The target is a bacterial transposase IS200-like domain-containing protein: MANGHMTTEGRASARPIVSKEDARKRVPPARNRKHPLHLPPGEKHNRAIIIYVTACTAKRRKILASSRGHAAIVGTWHEASKWLVGRYVVMPDHVHFFCAPNGVDIPSLERWMQYWKTIVTKTIGAKKGEVWQRDHWDRQLRSSESYASKWEYVRRNPVRHGLCEDPDDWPYQGELNILQW

The starting design is a 94-residue minibinder: MRYRDILTPASRRALDRLAAFVRANLDSPDFHPDQVHPFYFDAGADLDDAETPAERRRARRGVDLLKRTYRALNDPPSPEAIRAQLERILRESQ

In silico complex, binder last:
Amino acid sequence: MANGHMTTEGRASARPIVSKEDARKRVPPARNRKHPLHLPPGEKHNRAIIIYVTACTAKRRKILASSRGHAAIVGTWHEASKWLVGRYVVMPDHVHFFCAPNGVDIPSLERWMQYWKTIVTKTIGAKKGEVWQRDHWDRQLRSSESYASKWEYVRRNPVRHGLCEDPDDWPYQGELNILQW
Amino acid sequence: MRYRDILTPASRRALDRLAAFVRANLDSPDFHPDQVHPFYFDAGADLDDAETPAERRRARRGVDLLKRTYRALNDPPSPEAIRAQLERILRESQ
């Protein structure tokens, strides 16, 4: 699984994703022993998995919030398609984003992050270790949380840091894929 | 053995600052768990700077503790459960 070659592992699988319609027609995957009767079983078994990720620069250098940094980050997410990135915001010294697995038999988030960090570093012409901290932060969104509401909080980070007055004016943000939630 | 005895000085400082921040702000209507990210970023820089395997293990413990703290602040079965977890972490930082 882990290696410096991510071309195959970084590409999306051809396998279909489980949709809301598919959940209604299929036996839920491996979880038929669940209760309660008050909740639709298929909806619970087919809820999307969304991971909230934050990655910080080495020494907290303020080097990401530029057209070049933004393009390198996003361009690498397009190439590293084994995980799908949804909403994101690029801050000067860190990036927040939401992602979901793109099918089955994908690399772990940790290995995908290592790959993505390596390629972004090469793309912006920096030396190994100059751009990113080795570690990252991640948390799976709970079933009780709203992705849209979490994004509303996260998108205002540039405003909270005094970088703009309206979050819509921050240029280093977007949505690459619409994540099921 | 206390957590501060097995952490680097930088990780201890990050935990202490996180604890002080949360104590001061937990009851504020403006408090949000993401406000503690800078303390995690500082611990991550400390991990990157570790030069020996022993230093790396201590710095990793600090990062992992701060990650666990952040997750506890974001996993709100109730405000009371969050407060209880925070008080335990603060006691361990003494």

The site is built largely from strands, offering the target's Tyr52, Thr54, Cys56, His94 and Trp137, with charged residues including Arg60, Arg134, Asp135, Asp138, Arg139 and Arg142 alongside. The binder meets it mainly with helices 2 and 3. All structures and binding changes here are computed, not measured at the bench. Each trial modifies the incumbent, the best design so far.

## Trial 1: Arg23Phe

The Arg23Phe variant is predicted to bind about as well as the starting design, which remains the incumbent. Neither side chain at this helix 1 position makes a lasting contact with the target.

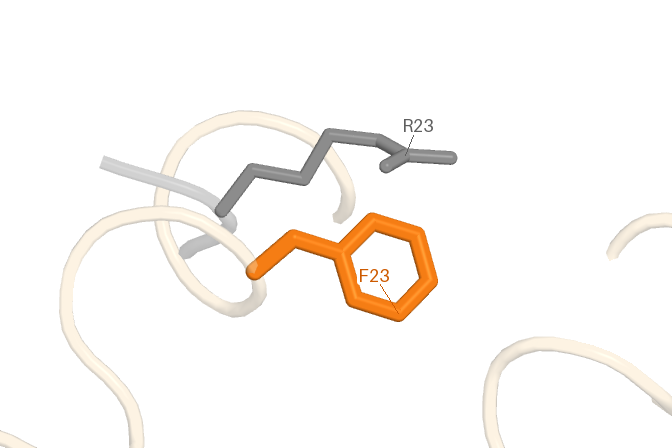
Arg23Phe, with the old side chain gray and the new orange; target residues, blue in close-ups, are too distant to appear. Each close-up shows one of several predicted models, with close polar atoms joined by dashes; the text follows the consensus of the predictions, so the two can differ.

## Trial 2: Arg56Glu

With Arg56Glu, predicted affinity roughly matches the incumbent's. On helix 3, an arginine that grazes the target's Arg134 becomes a glutamate that forms a salt bridge with it, and binder Leu47 adds a backbone hydrogen bond to the same residue. Water may compete too well for these to pay, and the substitution is dropped.

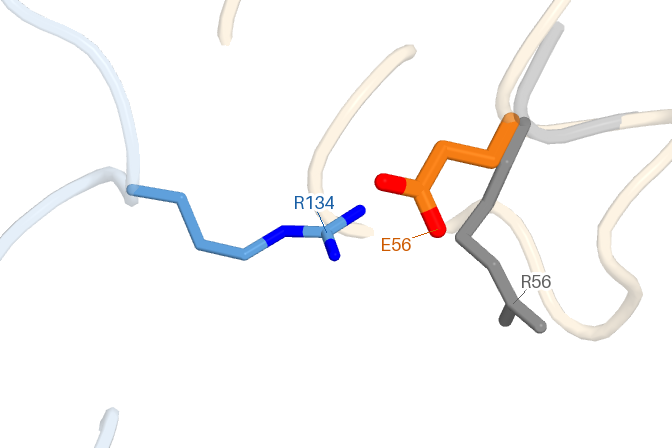
Arg56Glu beside the target's Arg134.

## Trial 3: Leu47Asp + Asp75Trp

Leu47Asp + Asp75Trp appears to compromise predicted binding severely. In the incumbent, Leu47 on helix 2 brushes the target's Arg134 and Asp135, while Asp75 on helix 3 pairs with its Arg142. The variant cannot be placed reliably, so repulsion from Asp135 and loss of the salt bridge are only possible explanations.

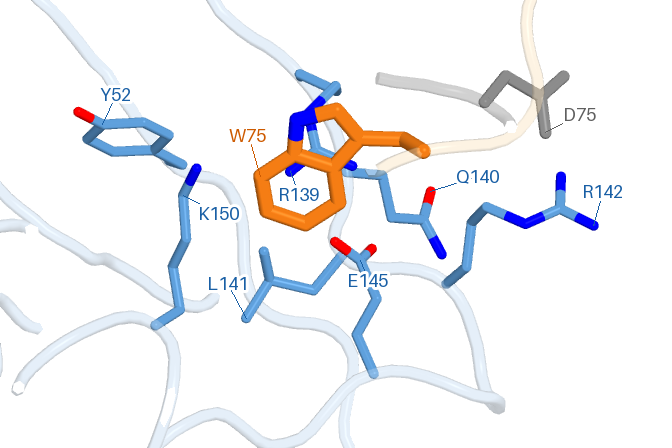
Asp75Trp laid onto the incumbent's pose, near target residues including Arg139, Arg142 and Glu145.

## Trial 4: Leu47Phe + Asp49Ala

Think of Leu47Phe + Asp49Ala as neutral for predicted binding. On helix 2, Phe47 rests against the target's Arg134, while Ala49 gives up a salt bridge to its Lys59. The effects may cancel or both be small; neither substitution is kept.

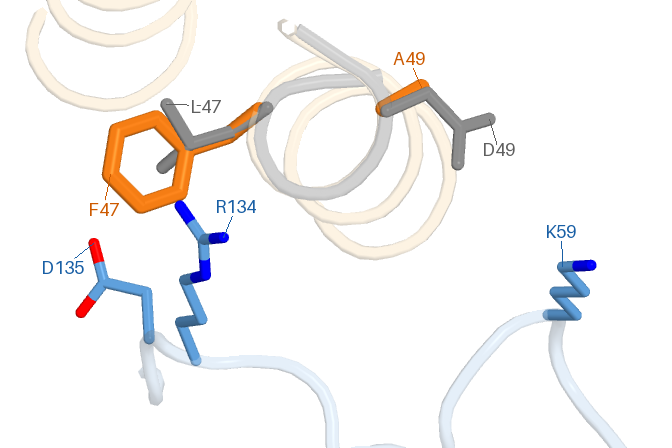
Leu47Phe + Asp49Ala with the target's Lys59, Arg134 and Asp135.

## Trial 5: Gln35Asp

Carrying Gln35Asp, the binder is expected to attach less firmly. A glancing contact from helix 2 to the target's Tyr153 becomes a hydrogen bond, so the contacts do not explain the loss. Aspartate's poor helix propensity may contribute.

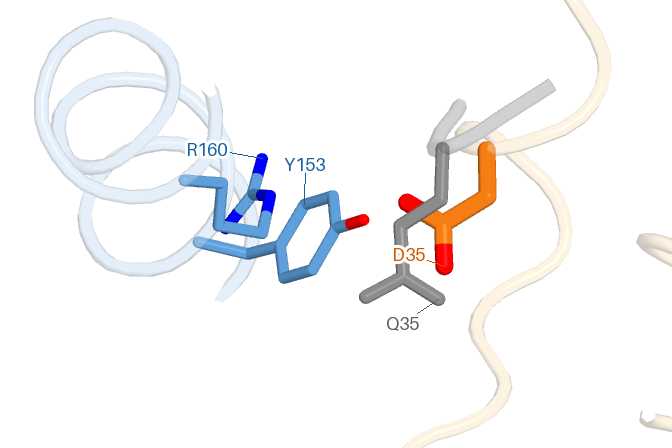
Gln35Asp with the target's Tyr153 and Arg160.

## Trial 6: Tyr40Met + Gly44Ser

The Tyr40Met + Gly44Ser variant is a stronger predicted binder and becomes the incumbent. On helix 2, Tyr40 lies against the target's His136 and Trp137 and hydrogen-bonds to the His136 backbone. Met40 retains only the Trp137 contact, but Ser44 now meets that ring too, where glycine merely skims the target's Gln133. Binder His37 also reaches the target's Thr54. A better fit around the indole is plausible, though this trial cannot separate the two substitutions.

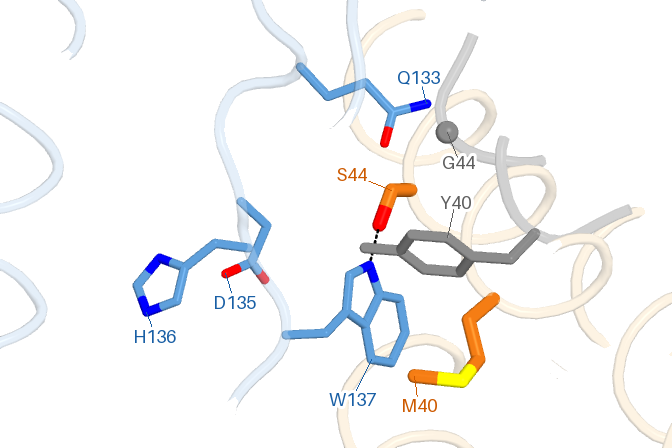
Tyr40Met + Gly44Ser with the target's Gln133, Asp135, His136 and Trp137.

## Trial 7: Phe41Trp

With Phe41Trp, computed affinity is level with the new incumbent's, so phenylalanine stays. From helix 2, either ring sits against the target's Thr54, Cys56, Arg60 and His94, with the binder backbone hydrogen-bonded to Gln133. Tryptophan loses the contact with the target's Trp137; the patch seems to accept extra bulk without rewarding it.

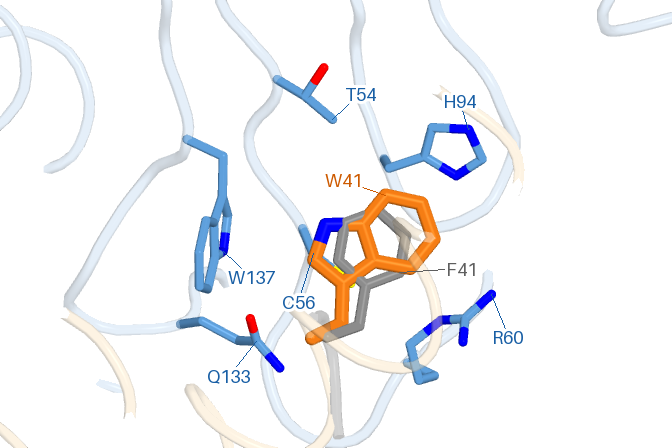
Phe41Trp with the target's Thr54, Cys56, Arg60, His94, Gln133 and Trp137.

## Trial 8: Pro38Glu + Asp75Asn

Pro38Glu + Asp75Asn appears to weaken modelled binding. On helix 2, position 38 trades a faint contact with the target's Arg60 for a hydrogen bond to its His161. Asn75 still touches the target's Arg142 but loses the salt bridge. That missing charge is a reasonable suspect, although binder Asp34 also exchanges its hydrogen bond to target Tyr52 for a salt bridge to Lys150.

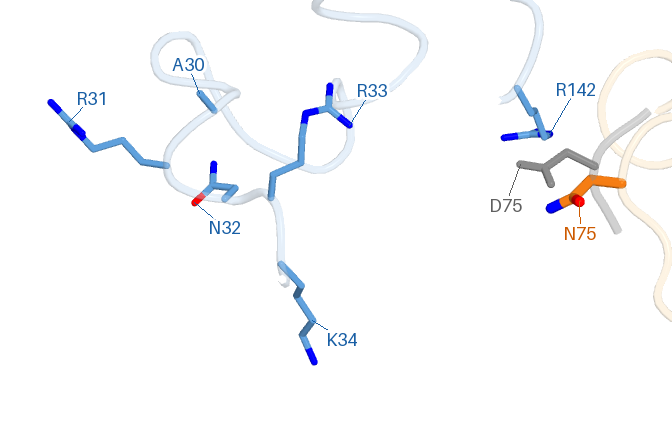
Asp75Asn with the target's Arg142 and the stretch from Ala30 to Lys34.

## Trial 9: His32Asp + Phe41Asp

Think of His32Asp + Phe41Asp as a large downgrade to predicted binding. Loop residue 32 stays against the target's Tyr153 and gains a salt bridge to its Lys150. Asp41 pairs with the target's Arg60 but abandons the rest of phenylalanine's patch, and the binder shifts. The new ion pairs probably cannot replace that nonpolar packing, though neither substitution is tested alone.

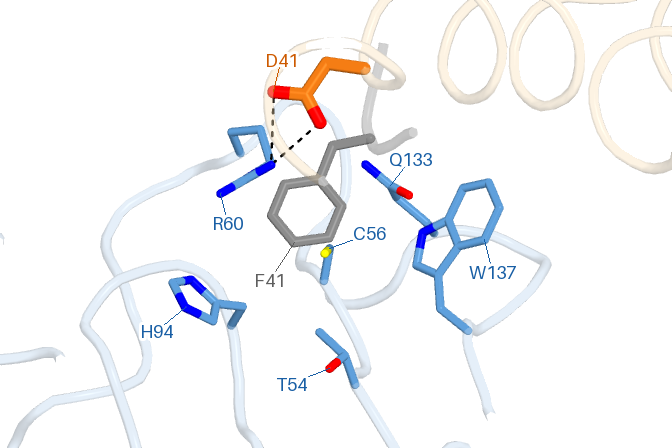
Phe41Asp with target residues including Thr54, Cys56, Arg60 and His94.

## Trial 10: Phe31His

Carrying Phe31His, the binder is predicted to hold less firmly. Neither loop side chain engages the target steadily, yet on helix 3 Asn74 loses its hydrogen bond to target Arg139 and Asp75 its salt bridge to Arg142, while binder Arg71 gains packing. The effect looks indirect, perhaps transmitted through the binder's fold.

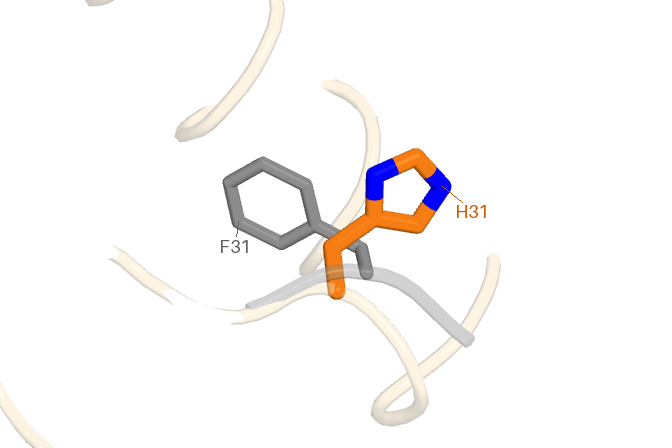
Phe31His, with no target residue near enough to draw.

## Trial 11: Val63Asp + Asn74Ser

The Val63Asp + Asn74Ser variant is a far weaker predicted binder. On helix 3, a valine lightly touching the target's Asp135 and Trp137 becomes a carboxylate close to Asp135. Ser74 keeps contact with the target's Arg139 but lacks asparagine's hydrogen bond. Charge repulsion is a likely cost, though both substitutions may contribute.

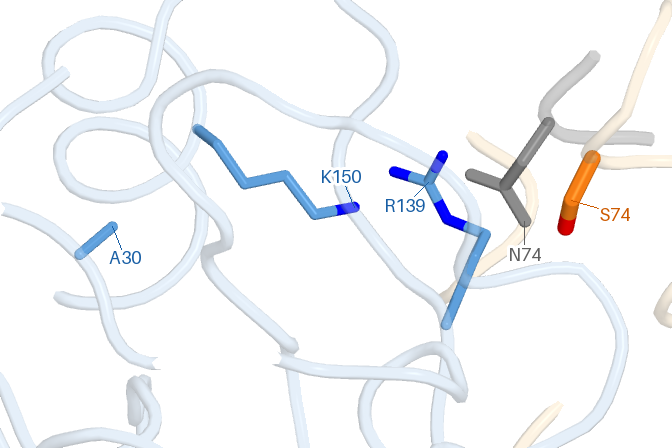
Asn74Ser with the target's Ala30, Arg139 and Lys150.

## Trial 12: Arg56Gln

With Arg56Gln, predicted affinity is essentially unchanged, and the incumbent stands. Glutamine removes a positive charge near the target's Arg134 and makes no stable contact of its own, suggesting that this repulsion costs little.

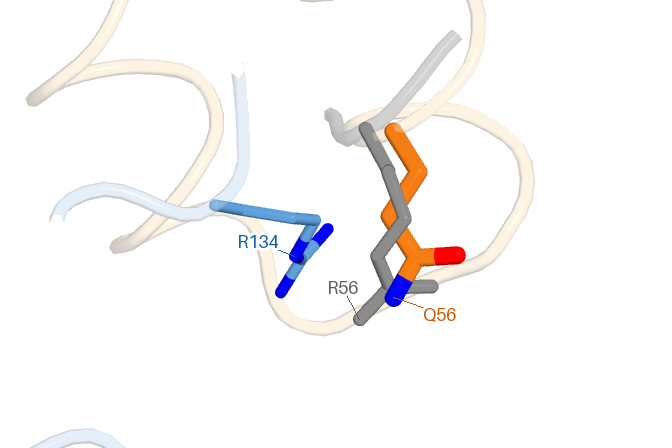
Arg56Gln beside the target's Arg134.

## Trial 13: Pro29Trp + Asn74Glu

Pro29Trp + Asn74Glu appears to compromise computed binding. Loop position 29 has no persistent target contact either way. Glu74 might seem suited to the target's Arg139 and Arg142, but it only grazes them and loses the hydrogen bond to Arg139. The binder shifts, and its Asp75 no longer lies against Arg142. Either substitution could be responsible.

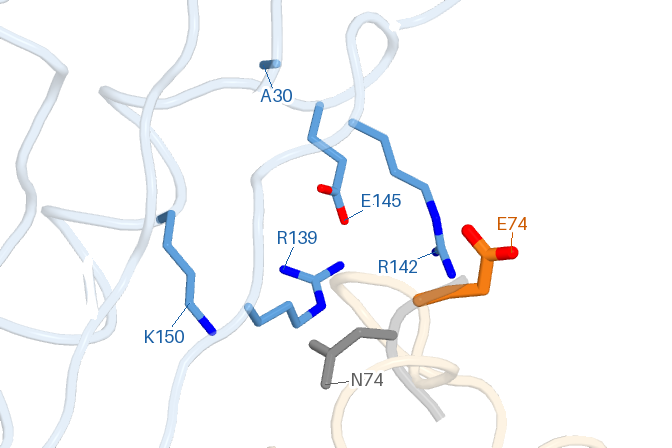
Asn74Glu with target residues including Arg139, Arg142 and Lys150.

## Trial 14: Pro76Leu

Think of Pro76Leu as an upgrade to predicted binding, and it joins the incumbent. Neither loop residue holds a target contact itself. Next door, however, binder Asp75 adds a salt bridge to the target's Arg139, as binder Asn74 loses its hydrogen bond there. Removing proline's backbone constraint may let the end of helix 3 present its carboxylate to both Arg139 and Arg142.

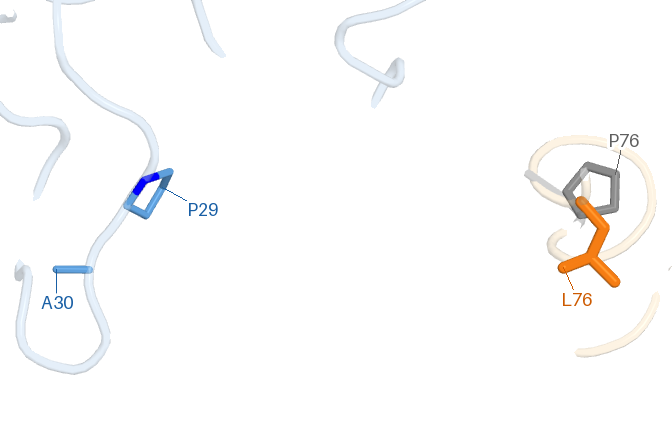
Pro76Leu with the target's Pro29 and Ala30.

## Trial 15: Met40Tyr

Carrying the reversion Met40Tyr, the binder is expected to attach less firmly. Tyrosine regains its contacts with the target's His136 and hydrogen-bonds to its Asp135. But the target's Trp137 loses the hydrogen bond it now has with binder Ser44, along with packing from Val63 and Leu66. Methionine therefore matters in this background, probably because its flexible chain lets those neighbours close around the indole.

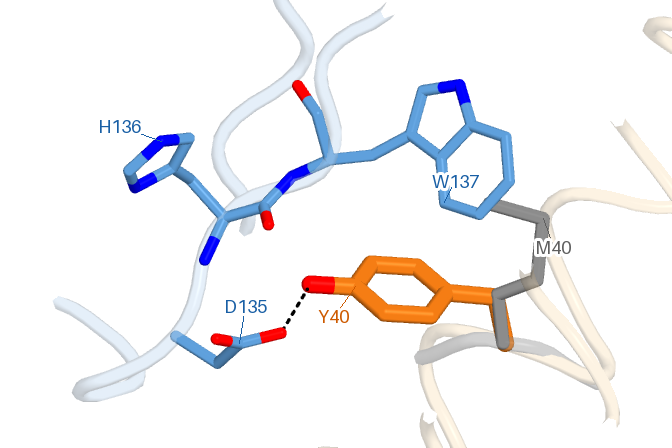
Met40Tyr with the target's Asp135, His136 and Trp137.

## Trial 16: Arg56Glu

With Arg56Glu on the present incumbent, predicted affinity is again about the same, and arginine stays. The salt bridge to the target's Arg134 returns, as does the backbone hydrogen bond from binder Leu47. Charge at position 56 seems to matter little.

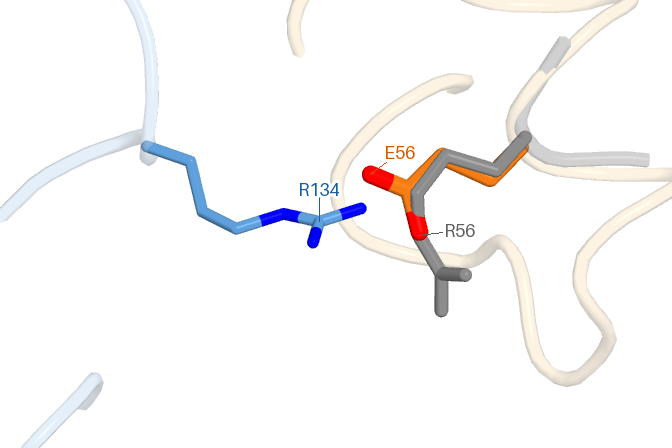
Arg56Glu next to the target's Arg134.

## Trial 17: Phe41Met

Phe41Met appears neutral for modelled binding and is not adopted. Methionine covers phenylalanine's patch except for the target's Thr54. Around the target's Trp137, binder His37 gains contacts while Ser44 and Val63 lose theirs. Position 41 apparently needs nonpolar bulk more than an aromatic ring.

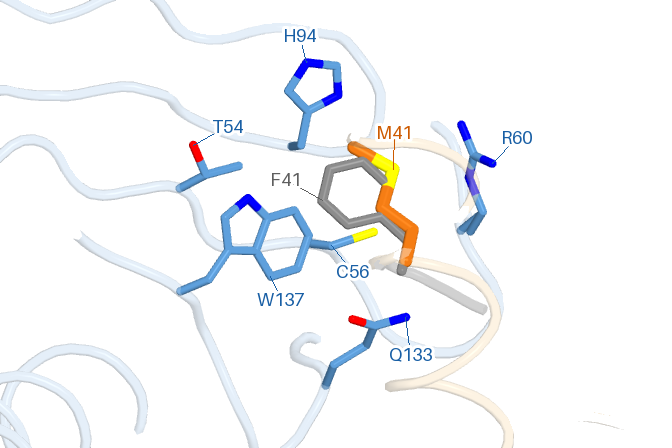
Phe41Met with the target's Thr54, Cys56, Arg60, His94, Gln133 and Trp137.

## What this target wants

The best design carries Tyr40Met + Gly44Ser + Pro76Leu and is predicted to bind far better than the start, with a confidently modelled interface: MRYRDILTPASRRALDRLAAFVRANLDSPDFHPDQVHPFMFDASADLDDAETPAERRRARRGVDLLKRTYRALNDLPSPEAIRAQLERILRESQ

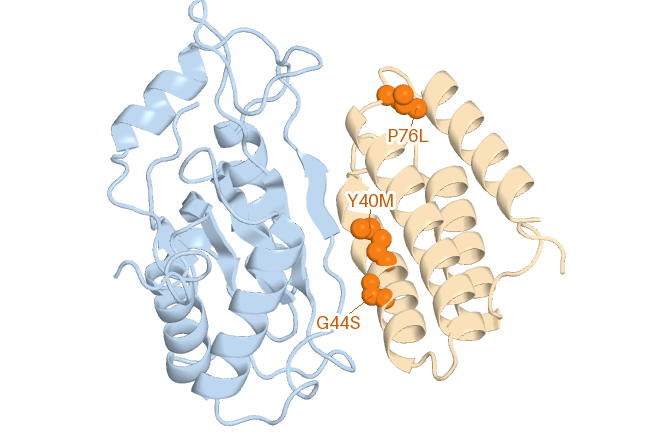
The final complex, with the target pale blue, the binder pale orange and the substituted side chains as orange spheres.

The predictions favor a binder that surrounds the target's Trp137, with flexible Met40, nonpolar Val63 and Leu66, and a small hydrogen-bonding Ser44. Beside these, they favor a sizeable hydrophobic residue at binder position 41, covering the target's Cys56, Arg60 and His94.

Along helix 3, the favored design matches charges: Lys67 and Arg71 meet the target's Asp135 and Asp138, though neither is varied here, and Asp75 meets its Arg139 and Arg142, with leucine preferred to proline at binder position 76.

On the binder, the predictions argue against Tyr40 alongside Ser44, against Asp35 and against His31. Paired substitutions also warn, less certainly, against aspartate at 41 or 63 and against replacing Asn74 or Asp75. Extra hydrogen bonds or salt bridges do not reliably improve predicted binding, least of all when they come at the expense of the central packing.